Interviewer: A loop tryptophan stands out at this site on the target, an archaeal phospholipase/carboxylesterase/thioesterase domain-containing protein. The binder is a nanobody, numbered sequentially along its chain.

Target: MLIWAHGLWGSPNGSKVTAIRESGIKVNSPDFNNMELDERVDILNELVSKEEVVLAGSSYGGLACALVAQQQPKQVKGMLLLAPALHLPEAPNNAPENLVAPKDLPITIIHSTTDEIVPISASQNYVDRSENKINLIEVEDSHVLENSIELIISETNKLLNR

Starting binder: QVQLVESGGGLVQPGGSLRLSCAASGFEFGYFEMNWYRQVPGQGLEWVTSIRGFNKTDYADSVKGRFTVSRDNPKSTVSLQMNSLKPEDTGVYYCMAQLLFNPEVTHWGQGTQVTVSS

Folding the sequences together gives this model.
């Protein structure tokens, strides 16, 4: 099962998650509107406790996914991060350098090198500090990755079919 | 082109009210924390209030209970309702935007004059 975590400006019915659903993928997409990071993480932790899942998240939602994967690594069988805000000081405990990937988790990150909202270094630094062979796919797009929809669907399917 | 344009300043008697507005363009407004600062005569630049996210507001002690900040993300505007105005509120009020995910990115307006005088 895929769980989708939308970003700060997103919704459970945004264009990326809609495209994933229209490709035939079943998606559980909680509504994080008006929620701070801790509330988003609490909801995701509850969802992953019920069964093993693939997590996918965009921007602030990507940060929430990365935290949940770190807290419950056995419940997450794959993770897709889209322009994830992994540099923010809220996590973990105001020390973002402690945010690392679980050792054996399959992880794909898609991030634009020209992203003006979340710098590409947020993903590059996460990759560099993690003992995980994260698949970082750098593209020429925008923060919302509007020209990368087919890549997002392809990488989602790869993670789901493991 | 990034722009922040303040409006709504003017002359008001003590105890009166004013509503300032700041219209934003040229950037992704929802990703920015919006701020009001003021330059009071004979003093430095003073932080007044901030609004970020989905209604997370904070106020300087000197304005709590009298000022209310709000934002309209679809219209890319932030507003400051100022009630019970005092002569010490006199100054130039600036709108400032700071990118939430990269705080070194800031944009400033040109300011609007507020004068509280008998």
């Amino acid at each position: 099962m895929l769980i989708w975590a939308h970003g700060l400006w997103g919704s459970p019915n945004g264009s990326k998650v809609t495209a994933i659903r229209e490709s035939g993928i079943k998606v559980n997409s909680p509504d994080f509107n008006n929620m701070e990071l801790d509330e988003r993480v609490d909801i995701l932790n509850e969802l992953v406790s019920k069964e093993e899942v693939v997590l996918a998240g965009s921007s602030y939602g990507g940060l929430a996914c990365a935290l949940v994967a770190q807290q419950q690594p056995k419940q997450v069988k794959g993770m897709l991060l889209l322009a994830p805000a992994l540099h923010l000081p809220e996590a973990p405990n105001n020390a973002p350098e402690n945010l690392v990937a679980p050792k054996d988790l399959p992880i794909t990150i898609i991030h634009s090198t020209t992203d003006e909202i979340v710098p590409i270094s947020a993903s590059q630094n996460y990759v560099d500090r993690s003992e995980n062979k994260i698949n970082l796919i750098e593209v020429e797009d925008s923060h919302v990755l509007e020209n990368s929809i087919e890549l997002i669907i392809s990488e989602t399917n790869k993670l789901l079919n493991r | 082109q990034v722009q922040l344009v303040e409006s709504g300043g003017g002359l008001v008697q003590p105890g009166g009210s004013l509503r300032l507005s700041c219209a934003a363009s040229g950037f992704e407004f929802g990703y920015f924390e919006m701020n009001w600062y003021r330059q009071v005569p004979g003093q430095g630049l003073e932080w007044v209030t901030s609004i970020r996210g989905f209604n997370k507001t904070d106020y300087a002690d000197s304005v709590k209970g009298r000022f209310t900040v709000s934002r309209d993300n679809p219209k890319s505007t932030v507003s400051l309702q100022m009630n019970s105005l005092k002569p010490e509120d006199t100054g130039v009020y600036y709108c400032m935007a700071q990118l939430l995910f990269n705080p070194e990115v800031t944009h400033w307006g040109q300011g609007t004059q507020v004068t509280v005088s008998s």

Designer: None of these binders has been made or tested; every structure and binding effect is a prediction.

Interviewer: The starting binder has no reliable placement, so its contacts are unknown. Does putting tyrosine in place of its Phe32 (CDR1), proline in place of Gly53 (CDR2) and arginine in place of Asn102 (CDR3) affect binding?

Designer: It seems to: predicted binding improves, making this the reference, the design to beat. Arg102 hydrogen-bonds to the target backbone at Asp115 and Glu116 and rests against Pro119. Pro53 grazes target Trp9, and Tyr32 makes no lasting contact. No substitution can be credited alone.

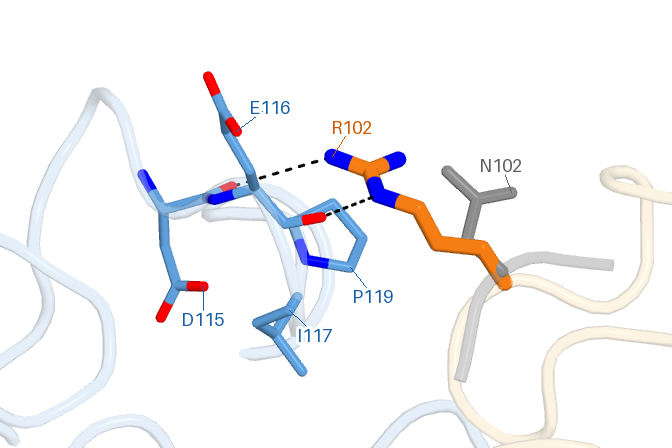
Arginine (orange) in place of Asn102 (gray), with target Asp115, Glu116, Ile117 and Pro119 (blue). In every panel, a dashed line is a polar contact in that particular model; a bond that most other predictions lack is treated as absent in the text.

Interviewer: In CDR3, Leu100 brushes target Leu8 and Leu88. Is the binder worse with isoleucine in its place?

Designer: No, it is predicted to bind about the same, so leucine stays. Isoleucine just reaches target Leu88, apparently trading one marginal hydrophobic contact for another.

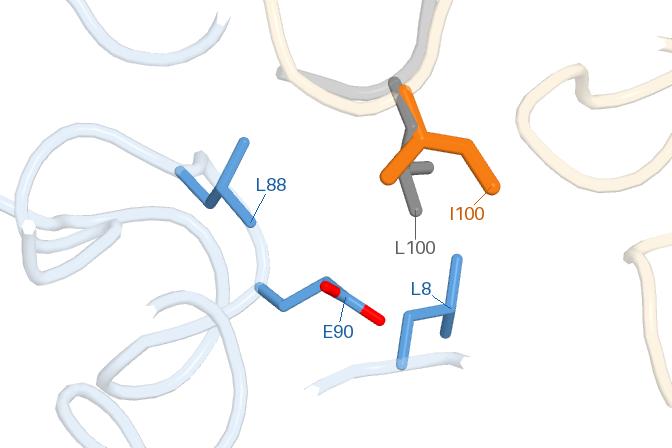
Isoleucine in place of Leu100, with target Leu8, Leu88 and Glu90.

Interviewer: Its neighbour Phe101 nestles among target Leu8, Tyr60, Ala85, Leu88, Ile117 and Val118, with a backbone hydrogen bond to His87. Does tyrosine in its place strengthen binding?

Designer: No, predicted binding weakens, with no dependable pose. This largely nonpolar pocket probably accommodates the added hydroxyl poorly.

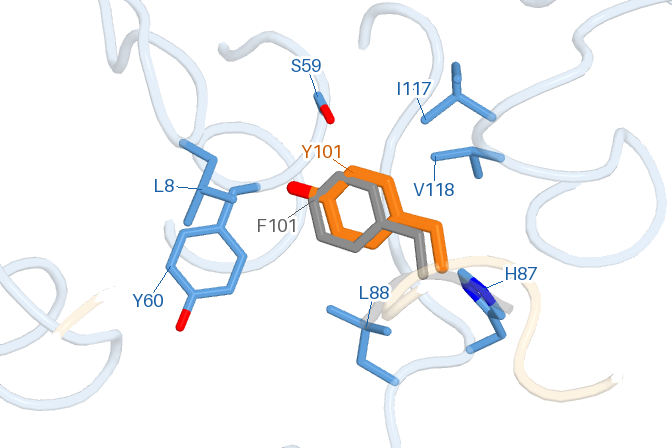
Tyrosine in place of Phe101, with target Leu8, Tyr60, Leu88 and Ile117.

Interviewer: Take those three CDR3 contacts together: histidine in place of Leu100, threonine in place of Phe101 and tryptophan in place of Arg102. Is binding affected?

Designer: It seems so: predicted binding weakens greatly, and the placement becomes uncertain. Losing the pocket's ring may contribute, but the effects are entangled.

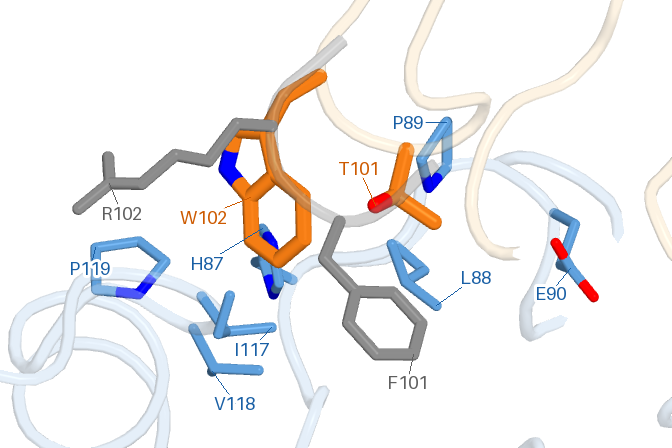
Threonine in place of Phe101 and tryptophan in place of Arg102, overlaid on the earlier pose, with target His87, Leu88, Ile117 and Pro119.

Interviewer: Arg102 bonds to the target backbone at Asp115 and Glu116. Is the binder worse with tyrosine in its place?

Designer: Yes, it is predicted to bind worse and has no settled pose. Tyrosine probably cannot reproduce arginine's flexible reach and hydrogen bonding.

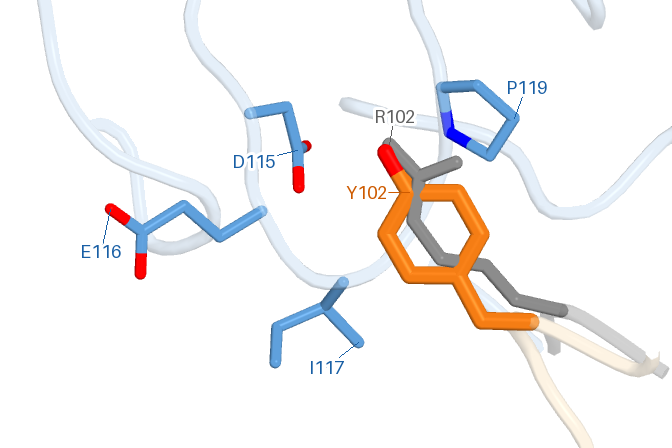
Tyrosine in place of Arg102, with target Asp115, Glu116 and Pro119.

Interviewer: In CDR2, Lys56 lies against target Glu36. Does arginine in its place bring stronger binding?

Designer: Yes, stronger binding is predicted, and this becomes the reference. Arg56 keeps that contact and adds salt bridges to target Asp38 and Glu39. Its broad charged tip likely spans these helix carboxylates better.

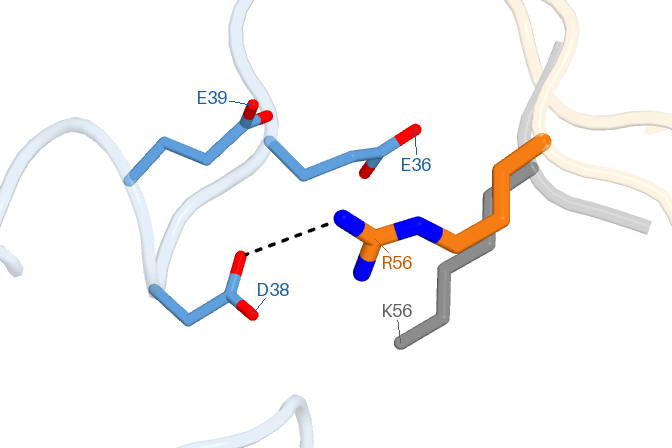
Arginine in place of Lys56, with target Glu36, Asp38 and Glu39.

Interviewer: Tell me whether serine in place of Phe101, the binder's ring in the hydrophobic pocket, affects binding.

Designer: It seems to: modelled binding falls sharply, leaving no trustworthy placement. Small, polar serine presumably leaves the pocket unfilled.

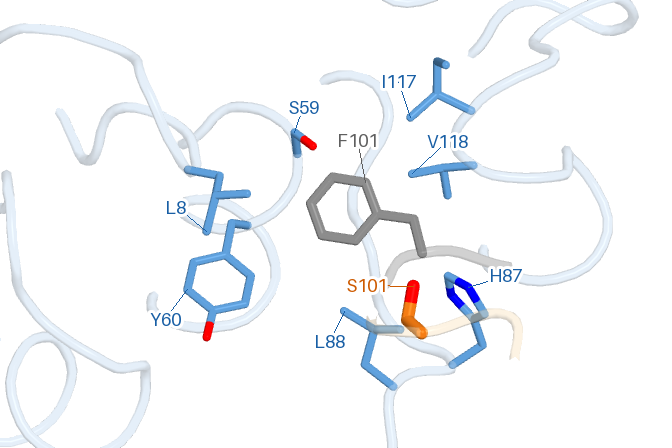
Serine in place of Phe101, overlaid on the earlier pose, with target Leu8, Tyr60, Leu88 and Ile117.

Interviewer: In CDR1, Tyr31 leans on target Leu8 and Trp9. Is the binder worse with leucine in its place, aspartate in place of salt-bridging Arg56 and methionine in place of pocket-filling Phe101?

Designer: Yes, far worse by prediction, with no clear pose. Aspartate may repel the target's acidic helix, and two aromatic rings disappear, but this trial isolates no cause.

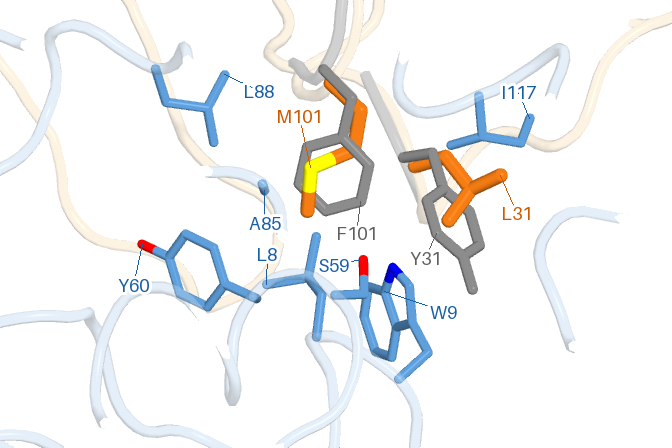
Methionine in place of Phe101 and leucine in place of Tyr31, with target Leu8, Trp9, Tyr60 and Ile117.

Interviewer: Does arginine alone in place of Tyr31, against target Leu8 and Trp9, strengthen binding?

Designer: No, predicted binding weakens greatly. Arg31 retains only Trp9, and binder Phe54 loses its packing against target Trp9 and Met35. The tyrosine ring may support this whole hydrophobic cluster.

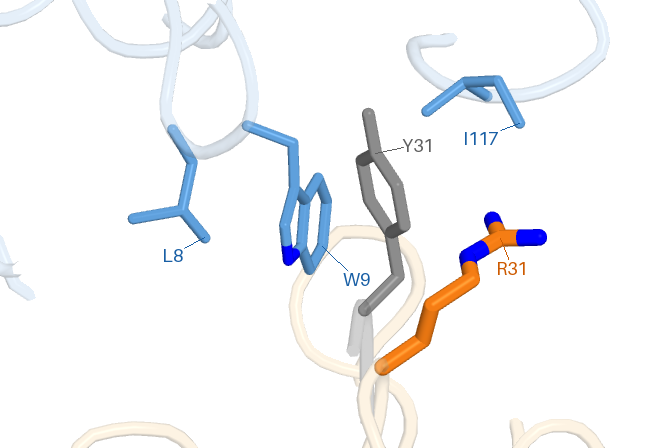
Arginine in place of Tyr31, with target Leu8, Trp9 and Ile117.

Interviewer: Arg52 in CDR2 forms salt bridges with target Glu36 and Glu90. Does lysine in its place matter?

Designer: It appears to: computed binding is much weaker. Lysine still touches Glu36 but bridges only to Glu90, while binder Phe54 gains a backbone hydrogen bond to Glu36. Holding both carboxylates seems to require arginine's shape as well as its charge.

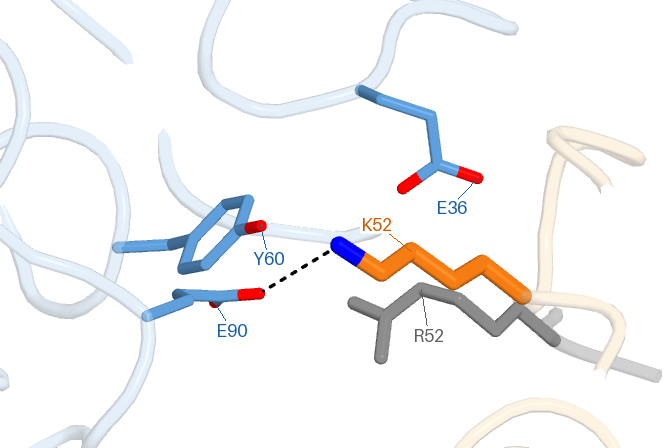
Lysine in place of Arg52, with target Glu36, Tyr60 and Glu90.

Interviewer: The reference's Arg102 hydrogen-bonds to the backbone of target Glu116. Is the binder worse with just tryptophan in its place?

Designer: Yes, it is expected to bind far worse. Tryptophan lies against target Glu116 and Pro119, but that packing apparently cannot replace the hydrogen bond and positive charge.

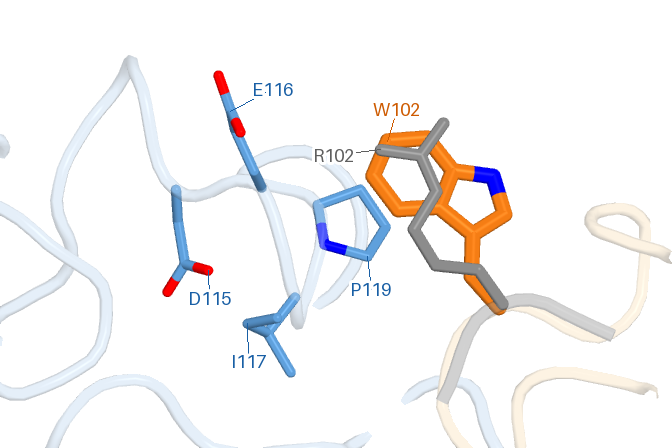
Tryptophan in place of Arg102, with target Asp115, Glu116 and Pro119.

Interviewer: Glu33 in CDR1 makes no consistent target contact. Does valine in its place bring stronger binding?

Designer: Yes, predicted binding strengthens, and valine is carried forward. It makes no consistent contact either, so contacts don't explain the gain. Removing a negative charge might help against this acidic site.

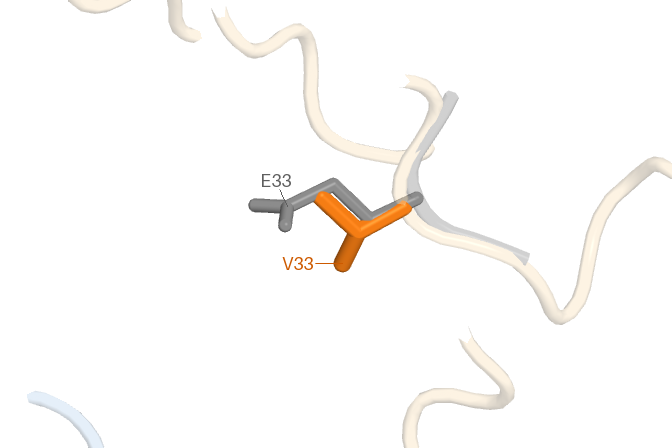
Valine in place of Glu33, with no target residue near enough to draw.

Interviewer: Binder Leu100 now skims target Tyr60, Leu88 and Glu90. Tell me whether valine in its place affects binding.

Designer: It seems to: modelled binding improves, giving a new reference. Val100 brushes target Leu88 and Glu90, and binder Phe101 regains contact with target Ala85. Being smaller than leucine or isoleucine, valine may let the neighbouring ring seat better.

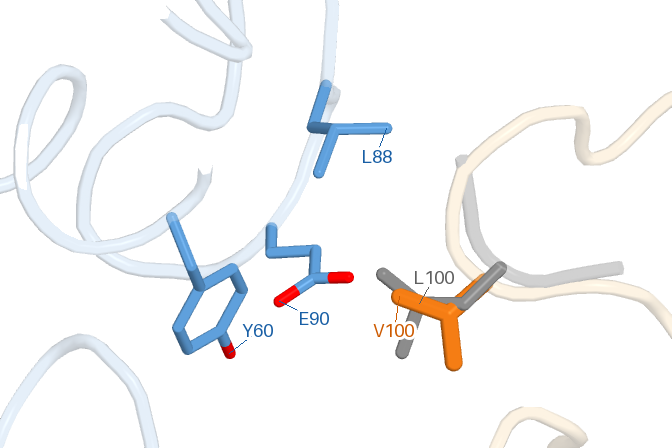
Valine in place of Leu100, with target Tyr60, Leu88 and Glu90.

Interviewer: Is the binder worse with lysine in place of Arg56 at the acidic helix, methionine in place of Phe101 in the pocket and tyrosine in place of Arg102 beside target Glu116?

Designer: Yes, far worse in the prediction. Lys56 lacks the bridge to target Glu39, Met101 keeps the backbone bond but packs against only target Ala85 and Ile117, and Tyr102 merely grazes target Glu116 and Ile117. Binder Pro103 gains target Pro89, while Tyr31 loses target Leu8. Several losses probably add up.

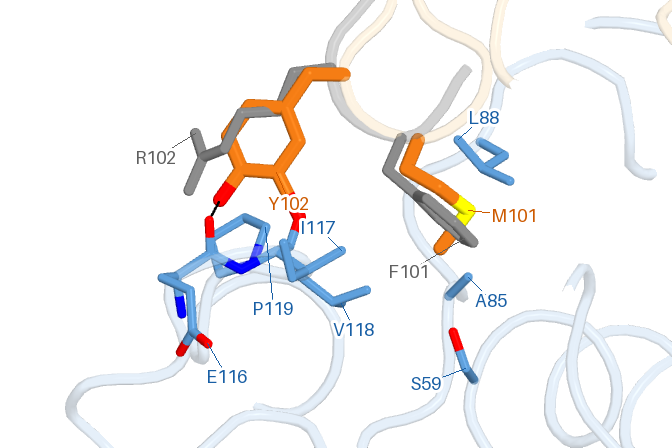
Methionine in place of Phe101 and tyrosine in place of Arg102, with target Ala85, Glu116 and Ile117.

Interviewer: Gly30 in CDR1 makes a backbone hydrogen bond to target Trp9. Does threonine in its place strengthen binding?

Designer: No, computed binding weakens. Threonine loses that bond and scarcely reaches Trp9. Again binder Tyr31 loses target Leu8 and Pro103 gains target Pro89. Glycine may permit a loop shape that a branched side chain disturbs.

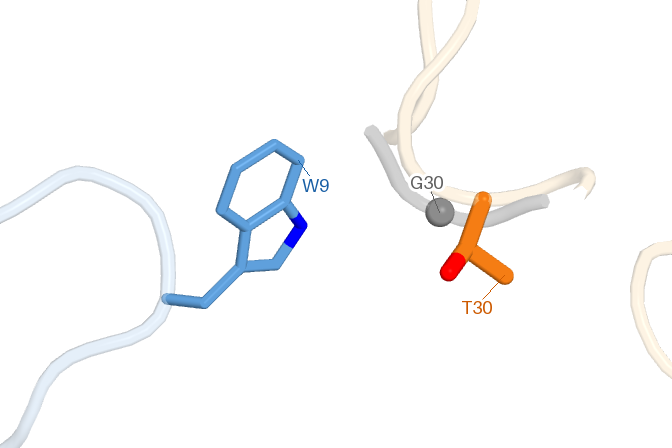
Threonine in place of Gly30, with target Trp9.

Interviewer: Phe54 in CDR2 contacts target Leu8, Trp9, Asn34, Met35 and Glu36, with a backbone hydrogen bond to Glu36. Does tryptophan in its place affect binding?

Designer: It seems to: predicted binding drops steeply, and no convincing pose emerges. The larger ring is probably too bulky for this niche.

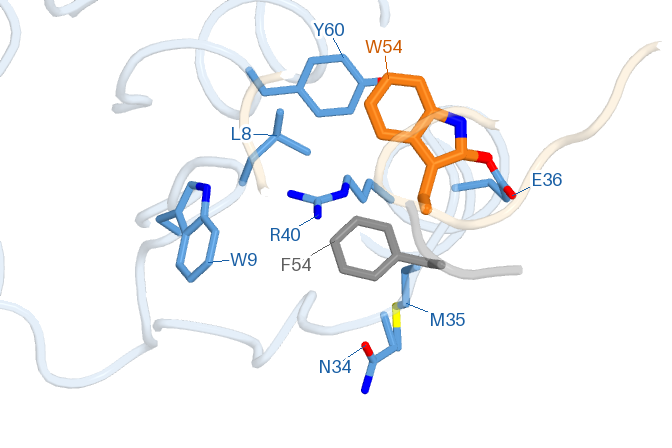
Tryptophan in place of Phe54, with target Leu8, Trp9, Asn34, Met35 and Glu36.

Interviewer: Which design comes out best?

Designer: The one carrying Tyr32, Val33, Pro53, Arg56, Val100 and Arg102. It is predicted to bind far better than the start, with a confidently modelled interface.

Final binder: QVQLVESGGGLVQPGGSLRLSCAASGFEFGYYVMNWYRQVPGQGLEWVTSIRPFNRTDYADSVKGRFTVSRDNPKSTVSLQMNSLKPEDTGVYYCMAQLVFRPEVTHWGQGTQVTVSS

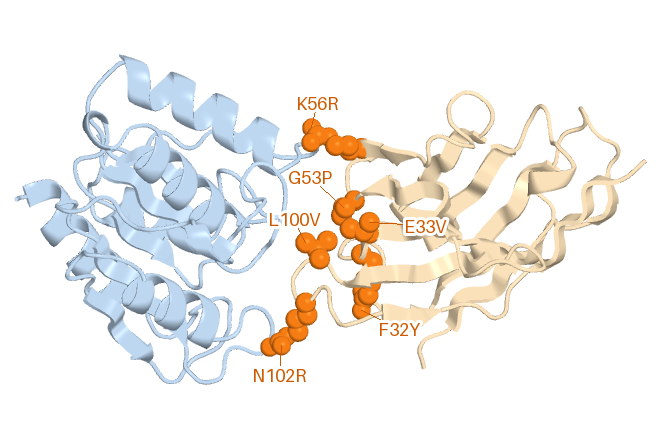
The final complex, with the target pale blue, the binder pale orange and side chains differing from the start as orange spheres.

Interviewer: What does this target want from a binder?

Designer: The predictions favor two closely fitted phenylalanines: binder Phe101 in the hydrophobic pocket, and Phe54 beside target Leu8 and Trp9, where the binder's Tyr31 and Gly30 also engage. They favor three binder arginines: Arg52 bridging target Glu36 and Glu90, Arg56 bridging target Asp38 and Glu39, and Arg102 reaching the backbone of target Glu116. Valine is preferred at binder positions 33 and 100, despite little direct contact.

They disfavor lysine at binder positions 52 and 56, tyrosine or tryptophan at 102, arginine at 31, threonine at 30, a larger ring at 54, and hydroxyl-bearing side chains at 101.